Client: The target is a bacterial Hpt domain-containing protein: MDLKELGENLGLELDEFVEIVKLFVSTADSDIEKIKNAIWKKDAESASEAAHSLKGSAGNLGFMEMSDIALNAEKNASDNNLTGFEDVTKILTEKLNEVKSLLQKL

The starting nanobody is: EVQLVESGGGLVQAGGSLRLSCAASGSVSRILIAGWYRQAPGKQRVVVASILVVGNIDYSNSVKGRFTISRDNAKNTVYLQMNSLKPEDTAVYYCWLFLRRQGQYWGQGTQVTVSS

The two are predicted to dock like this:
């Protein structure tokens, strides 16, 4: 995955896209932490809200695997179903680390 | 210095409409992302709608089909058209902008109250 190529697909210069991706990494970290806390508190509403935020931000930047995972998490949390969410947060964290690694290669 | 000025909030009956405006003033660079967030009493501030500089738009499920985000780049202004309002839309609404090389900015918030 190449950040320059992703930015070009969206009609953005690399510097503009990198600014947005850095913001995304920060907000995604926060959203994943909110999902973890929601699991602990058994608070499906908070999990759904955080998953929704992550789905939207990832999808807007073309991180579609993260967006699809977050969408499914949002739907399950809306049904008050947090089964398997510990694994969901682990996978989301791994995908986010891949994005962080792309930023470091710049 | 960049300042965000929100307008258009107020009290409206269920089924009604409001149009929120958010004008950015000062040394405003290119708006890379614009968004509207809301915070209902006792709840976290959550995203309602967002729009990227290239036009990609996202809405929360609770407002999709009822709310429309738009922007006027010449005026550095972002809008939220809110139709078919429900009492659960009652919240303080915040404008949020992410500006190239300037970072993010928040408005002070505008109250929207929807009565039954």

Consultant: All structures and binding effects here are computed predictions, not laboratory measurements.

Client: Numbering sequentially along each chain, is the binder better with methionine in place of its Phe98?

Consultant: No, predicted worse. In CDR3, Phe98 rests against the target's helical residues Glu19, Ile20 and Leu23. Methionine reaches the same residues, so a flat, rigid ring probably fits them better than a flexible chain. The starting design remains our template, the best so far, on which changes are made.

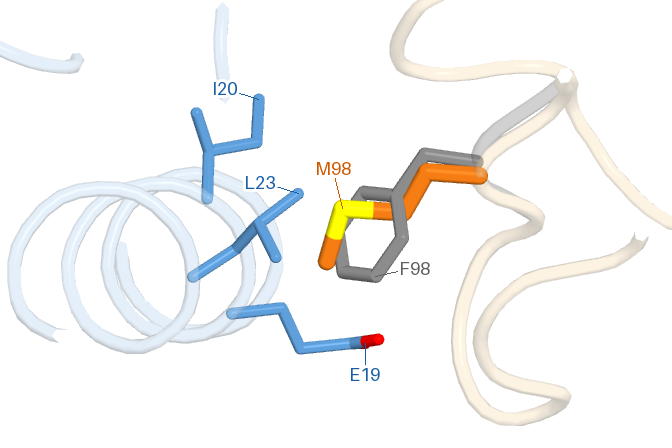
Methionine (orange) in place of binder Phe98 (gray), with target Glu19, Ile20 and Leu23 (blue). Dashes in these pictures mark polar contacts in a single prediction; the text goes by what most predictions agree on, which may be fewer bonds.

Client: Does asparagine in place of Arg30 favour binding?

Consultant: It strongly disfavours predicted binding. This CDR1 arginine forms a salt bridge with target Glu16, which short, neutral asparagine cannot reproduce. That may be why the variant has no reliable pose.

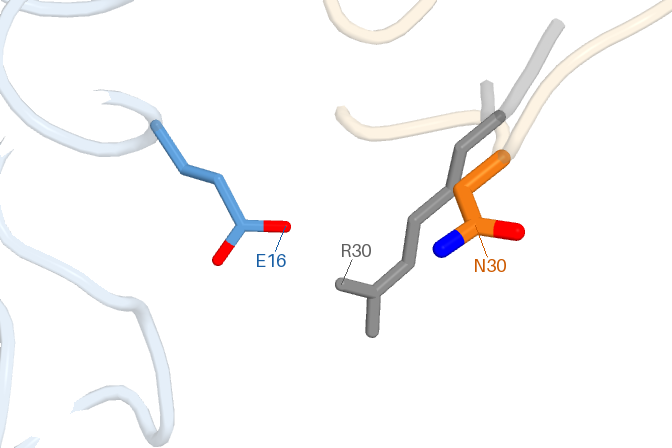
Asparagine in place of Arg30, with target Glu16.

Client: Is affinity likely to rise or fall with phenylalanine in place of Val53, asparagine of Asp58, leucine of Phe98 and isoleucine of Gln104?

Consultant: It is predicted to fall sharply, with no dependable placement. Phe98 is the only substantial contact replaced, as the others just graze the target, but this round cannot separate their effects.

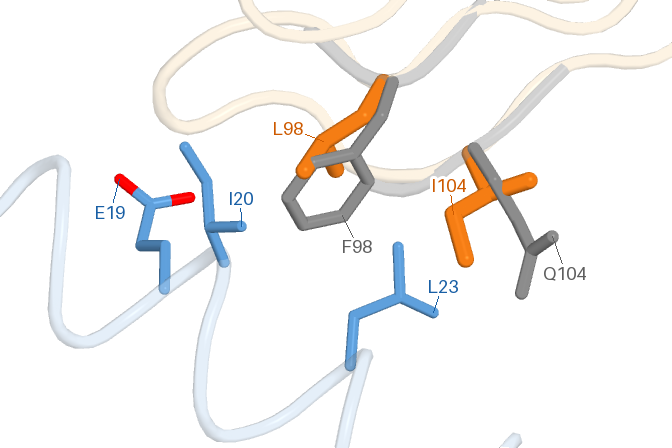
Leucine in place of Phe98 and isoleucine of Gln104, overlaid on the template's pose, with target Glu19, Ile20 and Leu23.

Client: Is the binder better with isoleucine in place of Val28 and serine of Arg100?

Consultant: No, predicted comparable, so neither is kept. Position 28 in CDR1 makes no lasting contact either way. In CDR3, serine trades Arg100's salt bridges to target Glu13, Asp15 and Glu16 for a hydrogen bond to Glu16. Binder Arg101 picks up a bridge to Glu16, perhaps compensating.

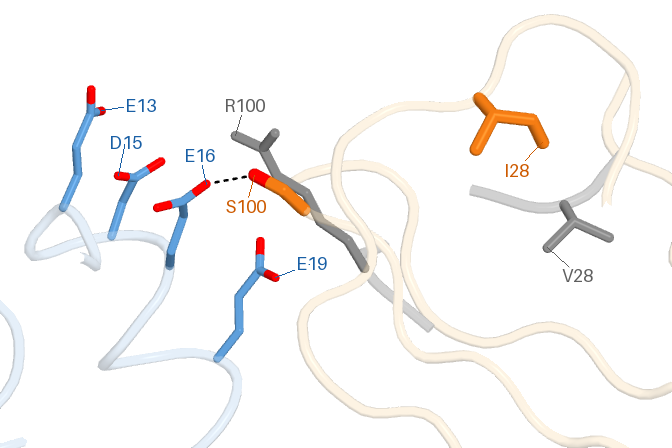
Serine in place of Arg100 and isoleucine of Val28, with target Glu13, Asp15 and Glu16.

Client: How does glutamine in place of Phe98 affect binding?

Consultant: It disfavours binding in the prediction, and the pose becomes uncertain. A polar amide is probably a poor partner for the target's hydrophobic Ile20 and Leu23.

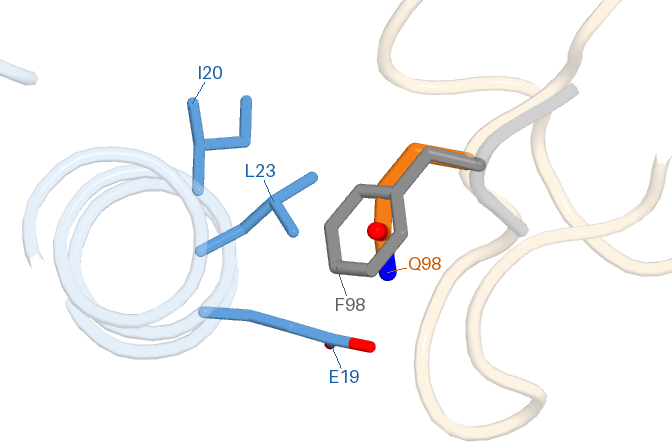
Glutamine in place of Phe98, with target Glu19, Ile20 and Leu23.

Client: Does serine in place of Arg100, alone, gain or lose affinity?

Consultant: Likely neither; predicted affinity holds, and the template stays. Again serine hydrogen-bonds to target Glu16 and binder Arg101 bridges to it, while binder Asn61 loses its hydrogen bond to target Glu74. Arg100 seems replaceable when its neighbour supplies the charge.

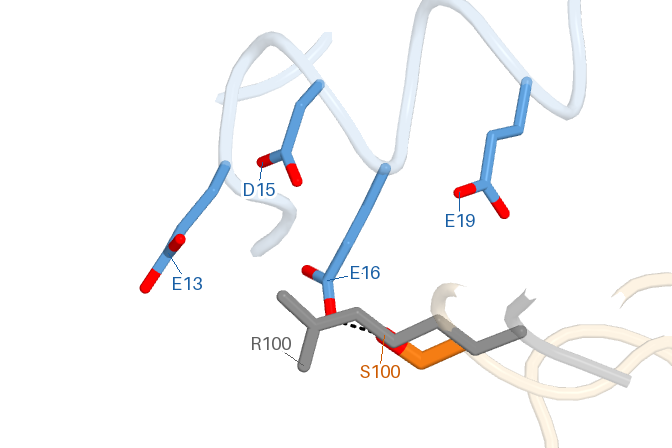
Serine in place of Arg100, with target Glu13, Asp15 and Glu16.

Client: Is proline in place of Arg100 an improvement?

Consultant: No, predicted worse, without a trustworthy pose. Since serine is tolerated, losing the salt bridges is not explanation enough. Proline may constrain the loop, and it lacks serine's hydrogen-bonding hydroxyl.

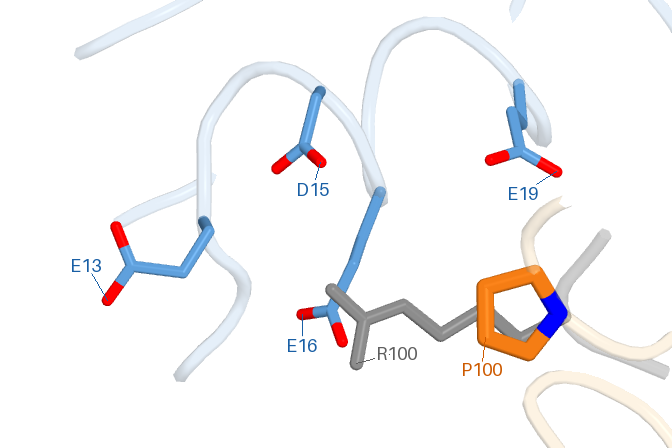
Proline in place of Arg100, with target Glu13, Asp15 and Glu16.

Client: What about arginine in place of Tyr59, isoleucine of both Phe98 and Arg100, and phenylalanine of Arg101?

Consultant: Together they strongly disfavour modelled binding, and no clear pose emerges. CDR3 gives up its ring against target Ile20 and both arginines, plausibly leaving nothing to complement the target's acidic patch.

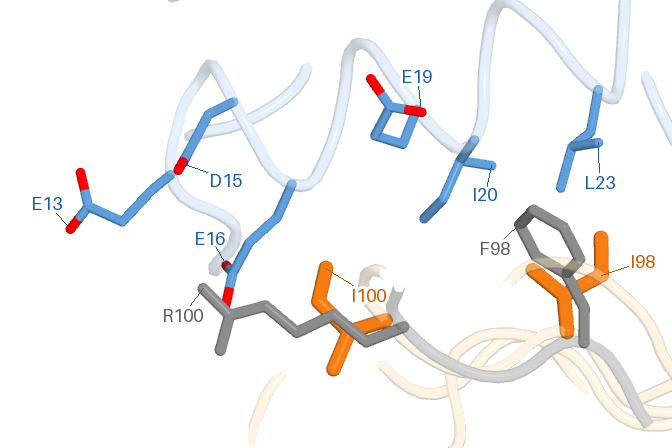
Isoleucine in place of both Phe98 and Arg100, with target Glu16, Ile20 and Leu23.

Client: Would histidine in place of Leu99 gain or lose affinity?

Consultant: A large loss is predicted, with no settled pose. Leu99 only brushes target Glu19, so contacts don't explain this; it may support CDR3's shape.

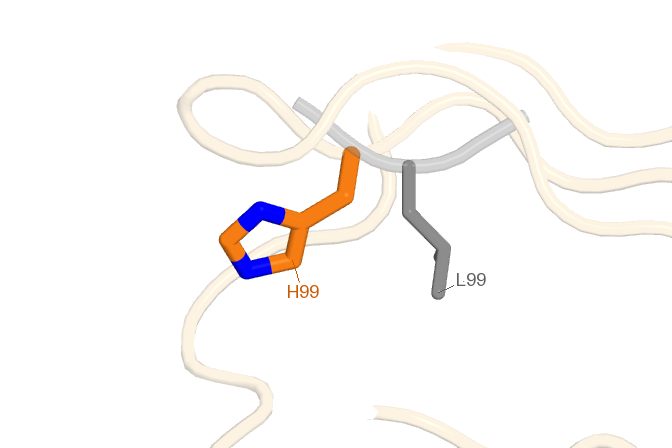
Histidine in place of Leu99, with no target residue near enough to show.

Client: Is the binder better with isoleucine in place of Val54 and tryptophan of Phe98?

Consultant: No, predicted worse. In CDR2, Val54 lies against target Leu10, Gly11 and Leu12, whereas isoleucine retains only Leu10. Tryptophan hydrogen-bonds to target Glu19 but loses the packing against Ile20 and Leu23. Either larger side chain could be fitting poorly.

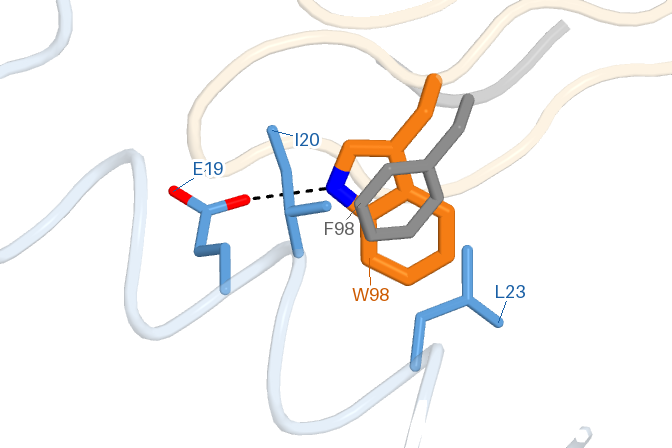
Tryptophan in place of Phe98, with target Glu19, Ile20 and Leu23.

Client: Do isoleucine in place of Val28, valine of Ala34, phenylalanine of Leu52 and glycine of Val54 favour binding?

Consultant: They favour predicted binding, and all enter the template. In CDR2, Leu52 meets only target Asn60, while phenylalanine also reaches the hydrophobic Leu10, Ile20 and Leu61. Glycine gives up Val54's contacts, possibly making room, and positions 28 and 34 have no stable contact. The ring is a plausible cause, though not isolated. Meanwhile, binder Arg30 loses its bridge to target Glu16, and Arg100 its bridge to Asp15.

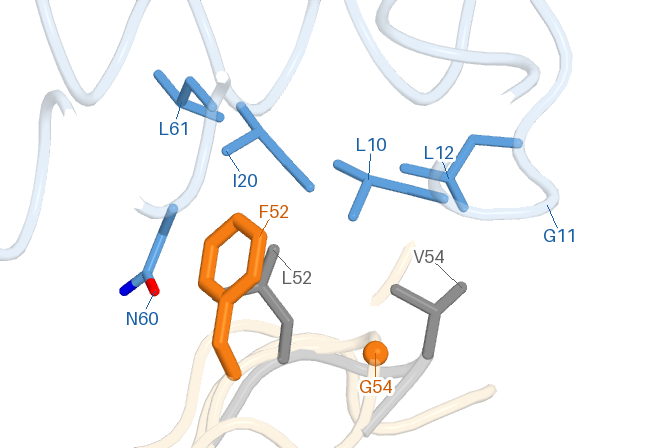
Phenylalanine in place of Leu52 and glycine of Val54, with target Leu10, Ile20, Asn60 and Leu61.

Client: Which way does affinity go with threonine in place of Tyr59 and isoleucine of Gln104?

Consultant: It is expected to drop steeply, and the pose is unresolved. Tyr59 in CDR2 has a backbone hydrogen bond with target His52, and Gln104 in CDR3 skims target Leu23. Neither contact readily explains the drop.

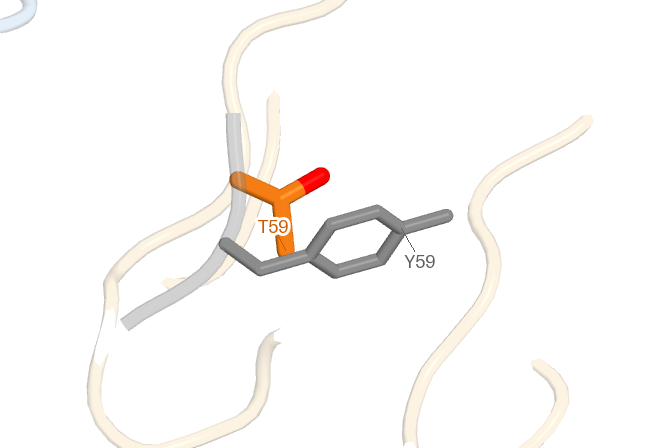
Threonine in place of Tyr59, with no target residue near enough to show.

Client: Do glutamine in place of Tyr59 and leucine of Phe98 make a better binder?

Consultant: No, predicted worse. Glutamine preserves the backbone bond with target His52. Leucine still meets target Ile20 and Leu23 but misses Glu19, suggesting it covers too little of the helix, though other contacts shift too.

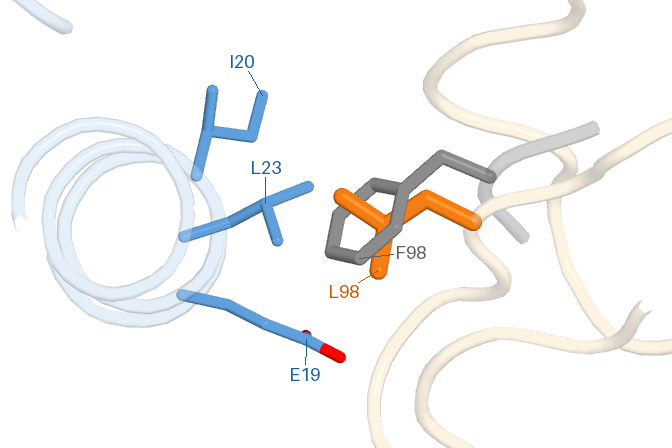
Leucine in place of Phe98, with target Glu19, Ile20 and Leu23.

Client: How does binding respond to serine in place of Arg30, phenylalanine of Leu32, leucine of Phe52 and serine of Arg101?

Consultant: It is heavily disfavoured in the prediction, with no convincing placement. Possible causes include losing Phe52's broad packing, losing Arg101's bridge to target Asp15, and crowding target Ile20, where CDR1's Leu32 sits.

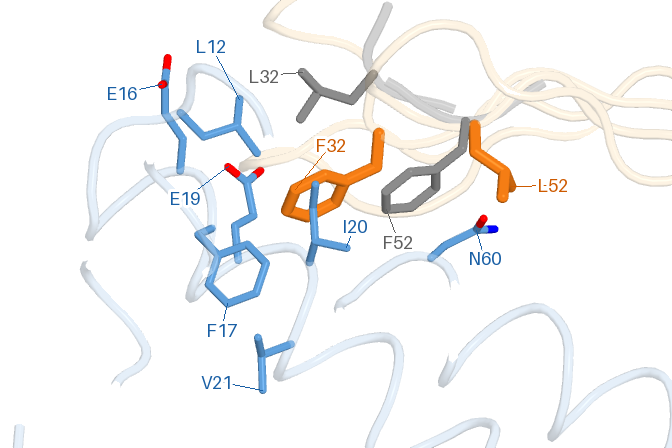
Leucine in place of Phe52 and phenylalanine of Leu32, overlaid on the template's pose, with target Leu12, Ile20 and Asn60.

Client: Do serine in place of Arg30 and glutamate of Tyr59 gain or lose affinity?

Consultant: They are predicted to gain, and both join the template. Arg30 by now only grazes target Leu12, so serine probably sacrifices little. Glutamate keeps the backbone bond with target His52, while binder Asp58 switches its hydrogen bond from His52 to target Asn60. These contacts don't clearly account for the gain.

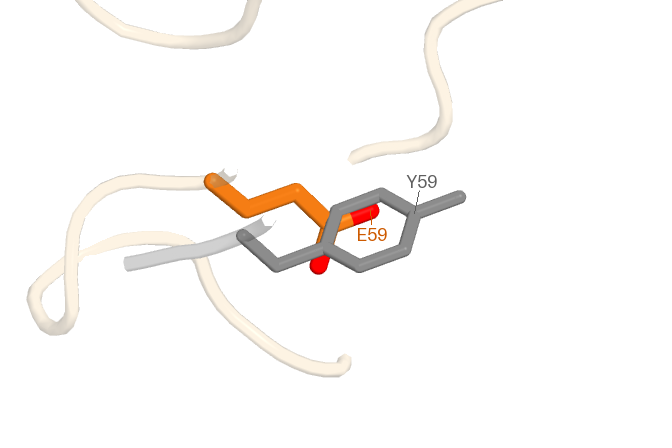
Glutamate in place of Tyr59, with no target residue near enough to show.

Client: Is the binder better with valine in place of Ile33, tyrosine of Phe52, isoleucine of Phe98 and asparagine of Arg101?

Consultant: No, predicted far worse, with no reliable pose. The first three all alter packing around target Ile20, tyrosine bringing a hydroxyl to a largely hydrophobic site. Asparagine removes the charge facing target Asp15 and Glu16. Any could contribute.

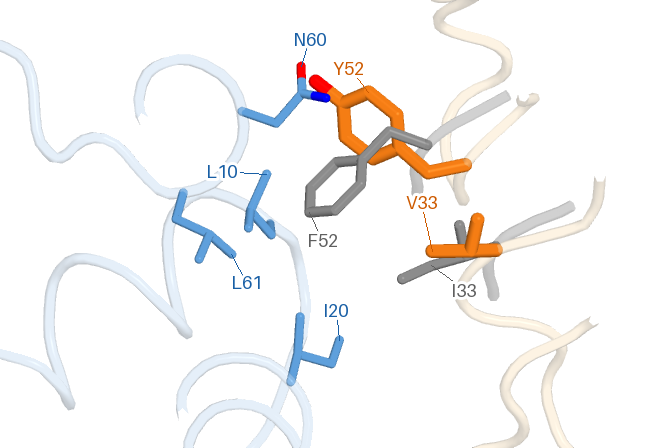
Tyrosine in place of Phe52 and valine of Ile33, overlaid on the template's pose, with target Leu10, Ile20, Asn60 and Leu61.

Client: Does isoleucine in place of Val34, Phe52 and Asn56, with serine in place of Arg100, favour binding?

Consultant: The combination strongly disfavours computed binding and leaves placement uncertain. Branched isoleucine may not fill Phe52's space, and its side chain cannot make Asn56's hydrogen bond to target Asn60.

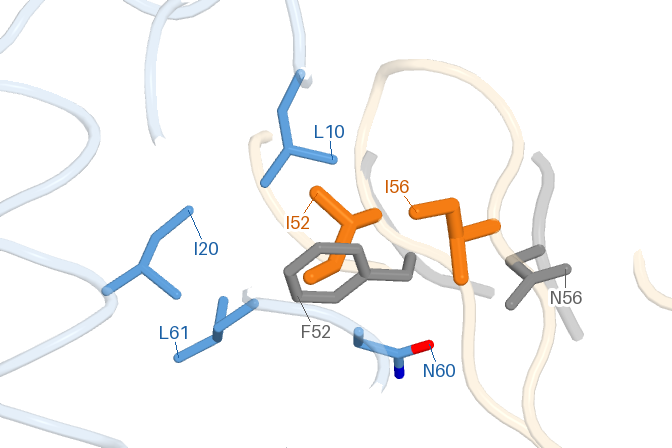
Isoleucine in place of Phe52 and Asn56, with target Leu10, Ile20, Asn60 and Leu61.

Client: What happens to affinity with serine in place of Asn56, leucine of Asp58, isoleucine of Glu59 and tyrosine of Arg101?

Consultant: A large loss is expected, without a firm pose. In the template, Asn56 and Asp58 hydrogen-bond to target Asn60, and Arg101 pairs with target Asp15 and Glu16. Disturbing both polar patches together probably costs too much.

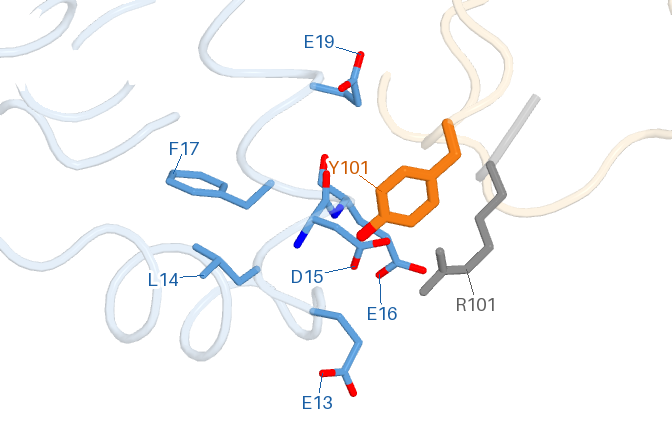
Tyrosine in place of Arg101, overlaid on the template's pose, with target Asp15, Glu16 and Glu19.

Client: On this template, is serine in place of Arg100 better?

Consultant: Yes, predicted better, and it is kept. Serine stays against target Glu16, exchanging a salt bridge for a hydrogen bond, and binder Leu32 shifts from target Leu12 to Ile20. The change is neutral on the starting design, but here Arg100 bridges only to Glu16, which Arg101 already engages. A smaller residue may therefore let the loops settle at little cost.

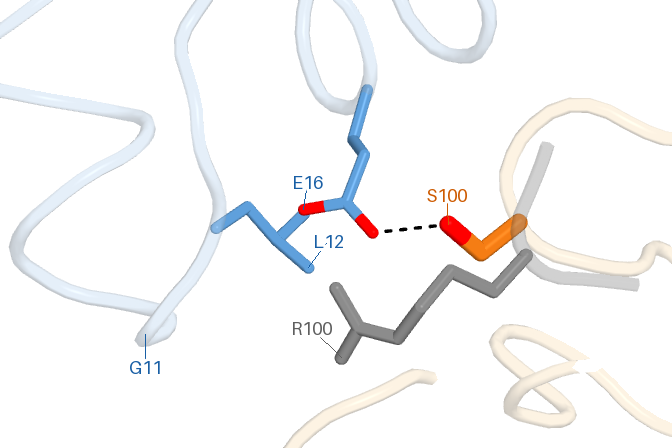
Serine in place of Arg100, with target Gly11, Leu12 and Glu16.

Client: Which design is best overall?

Consultant: This latest template, predicted to bind far better than the start: EVQLVESGGGLVQAGGSLRLSCAASGSISSILIVGWYRQAPGKQRVVVASIFVGGNIDESNSVKGRFTISRDNAKNTVYLQMNSLKPEDTAVYYCWLFLSRQGQYWGQGTQVTVSS

It carries Ile28, Ser30, Val34, Phe52, Gly54, Glu59 and Ser100.

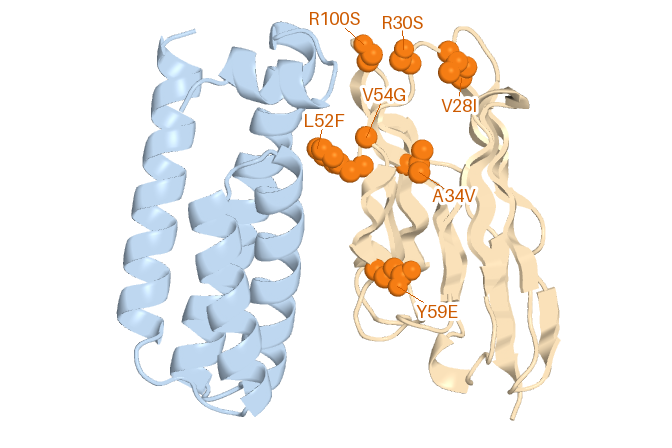
The final complex, with the target pale blue, the binder pale orange and side chains that differ from the start as orange spheres.

Client: What does this target want from a binder?

Consultant: The predictions favour a hydrophobic centre around target Ile20. Binder Phe52 covers it along with target Leu10, Asn60 and Leu61, and Phe98 along with target Glu19 and Leu23. The binder's Leu32, Ile33, Val53 and Trp96 extend that packing.

Around this centre they favour polar partners: binder Arg101 for the target's acidic Asp15 and Glu16, a small hydrogen-bonding serine at 100, and Asn56 and Asp58 for target Asn60. Binder position 59 holds target His52 through a backbone bond.

They argue against replacing Phe98, or putting histidine at 99 or proline at 100. Replacing Phe52 or Arg101 also fares badly, though only ever alongside other changes. Context matters too: the arginines at 30 and 100 give way to serine in improved designs once their salt bridges have gone or dwindled.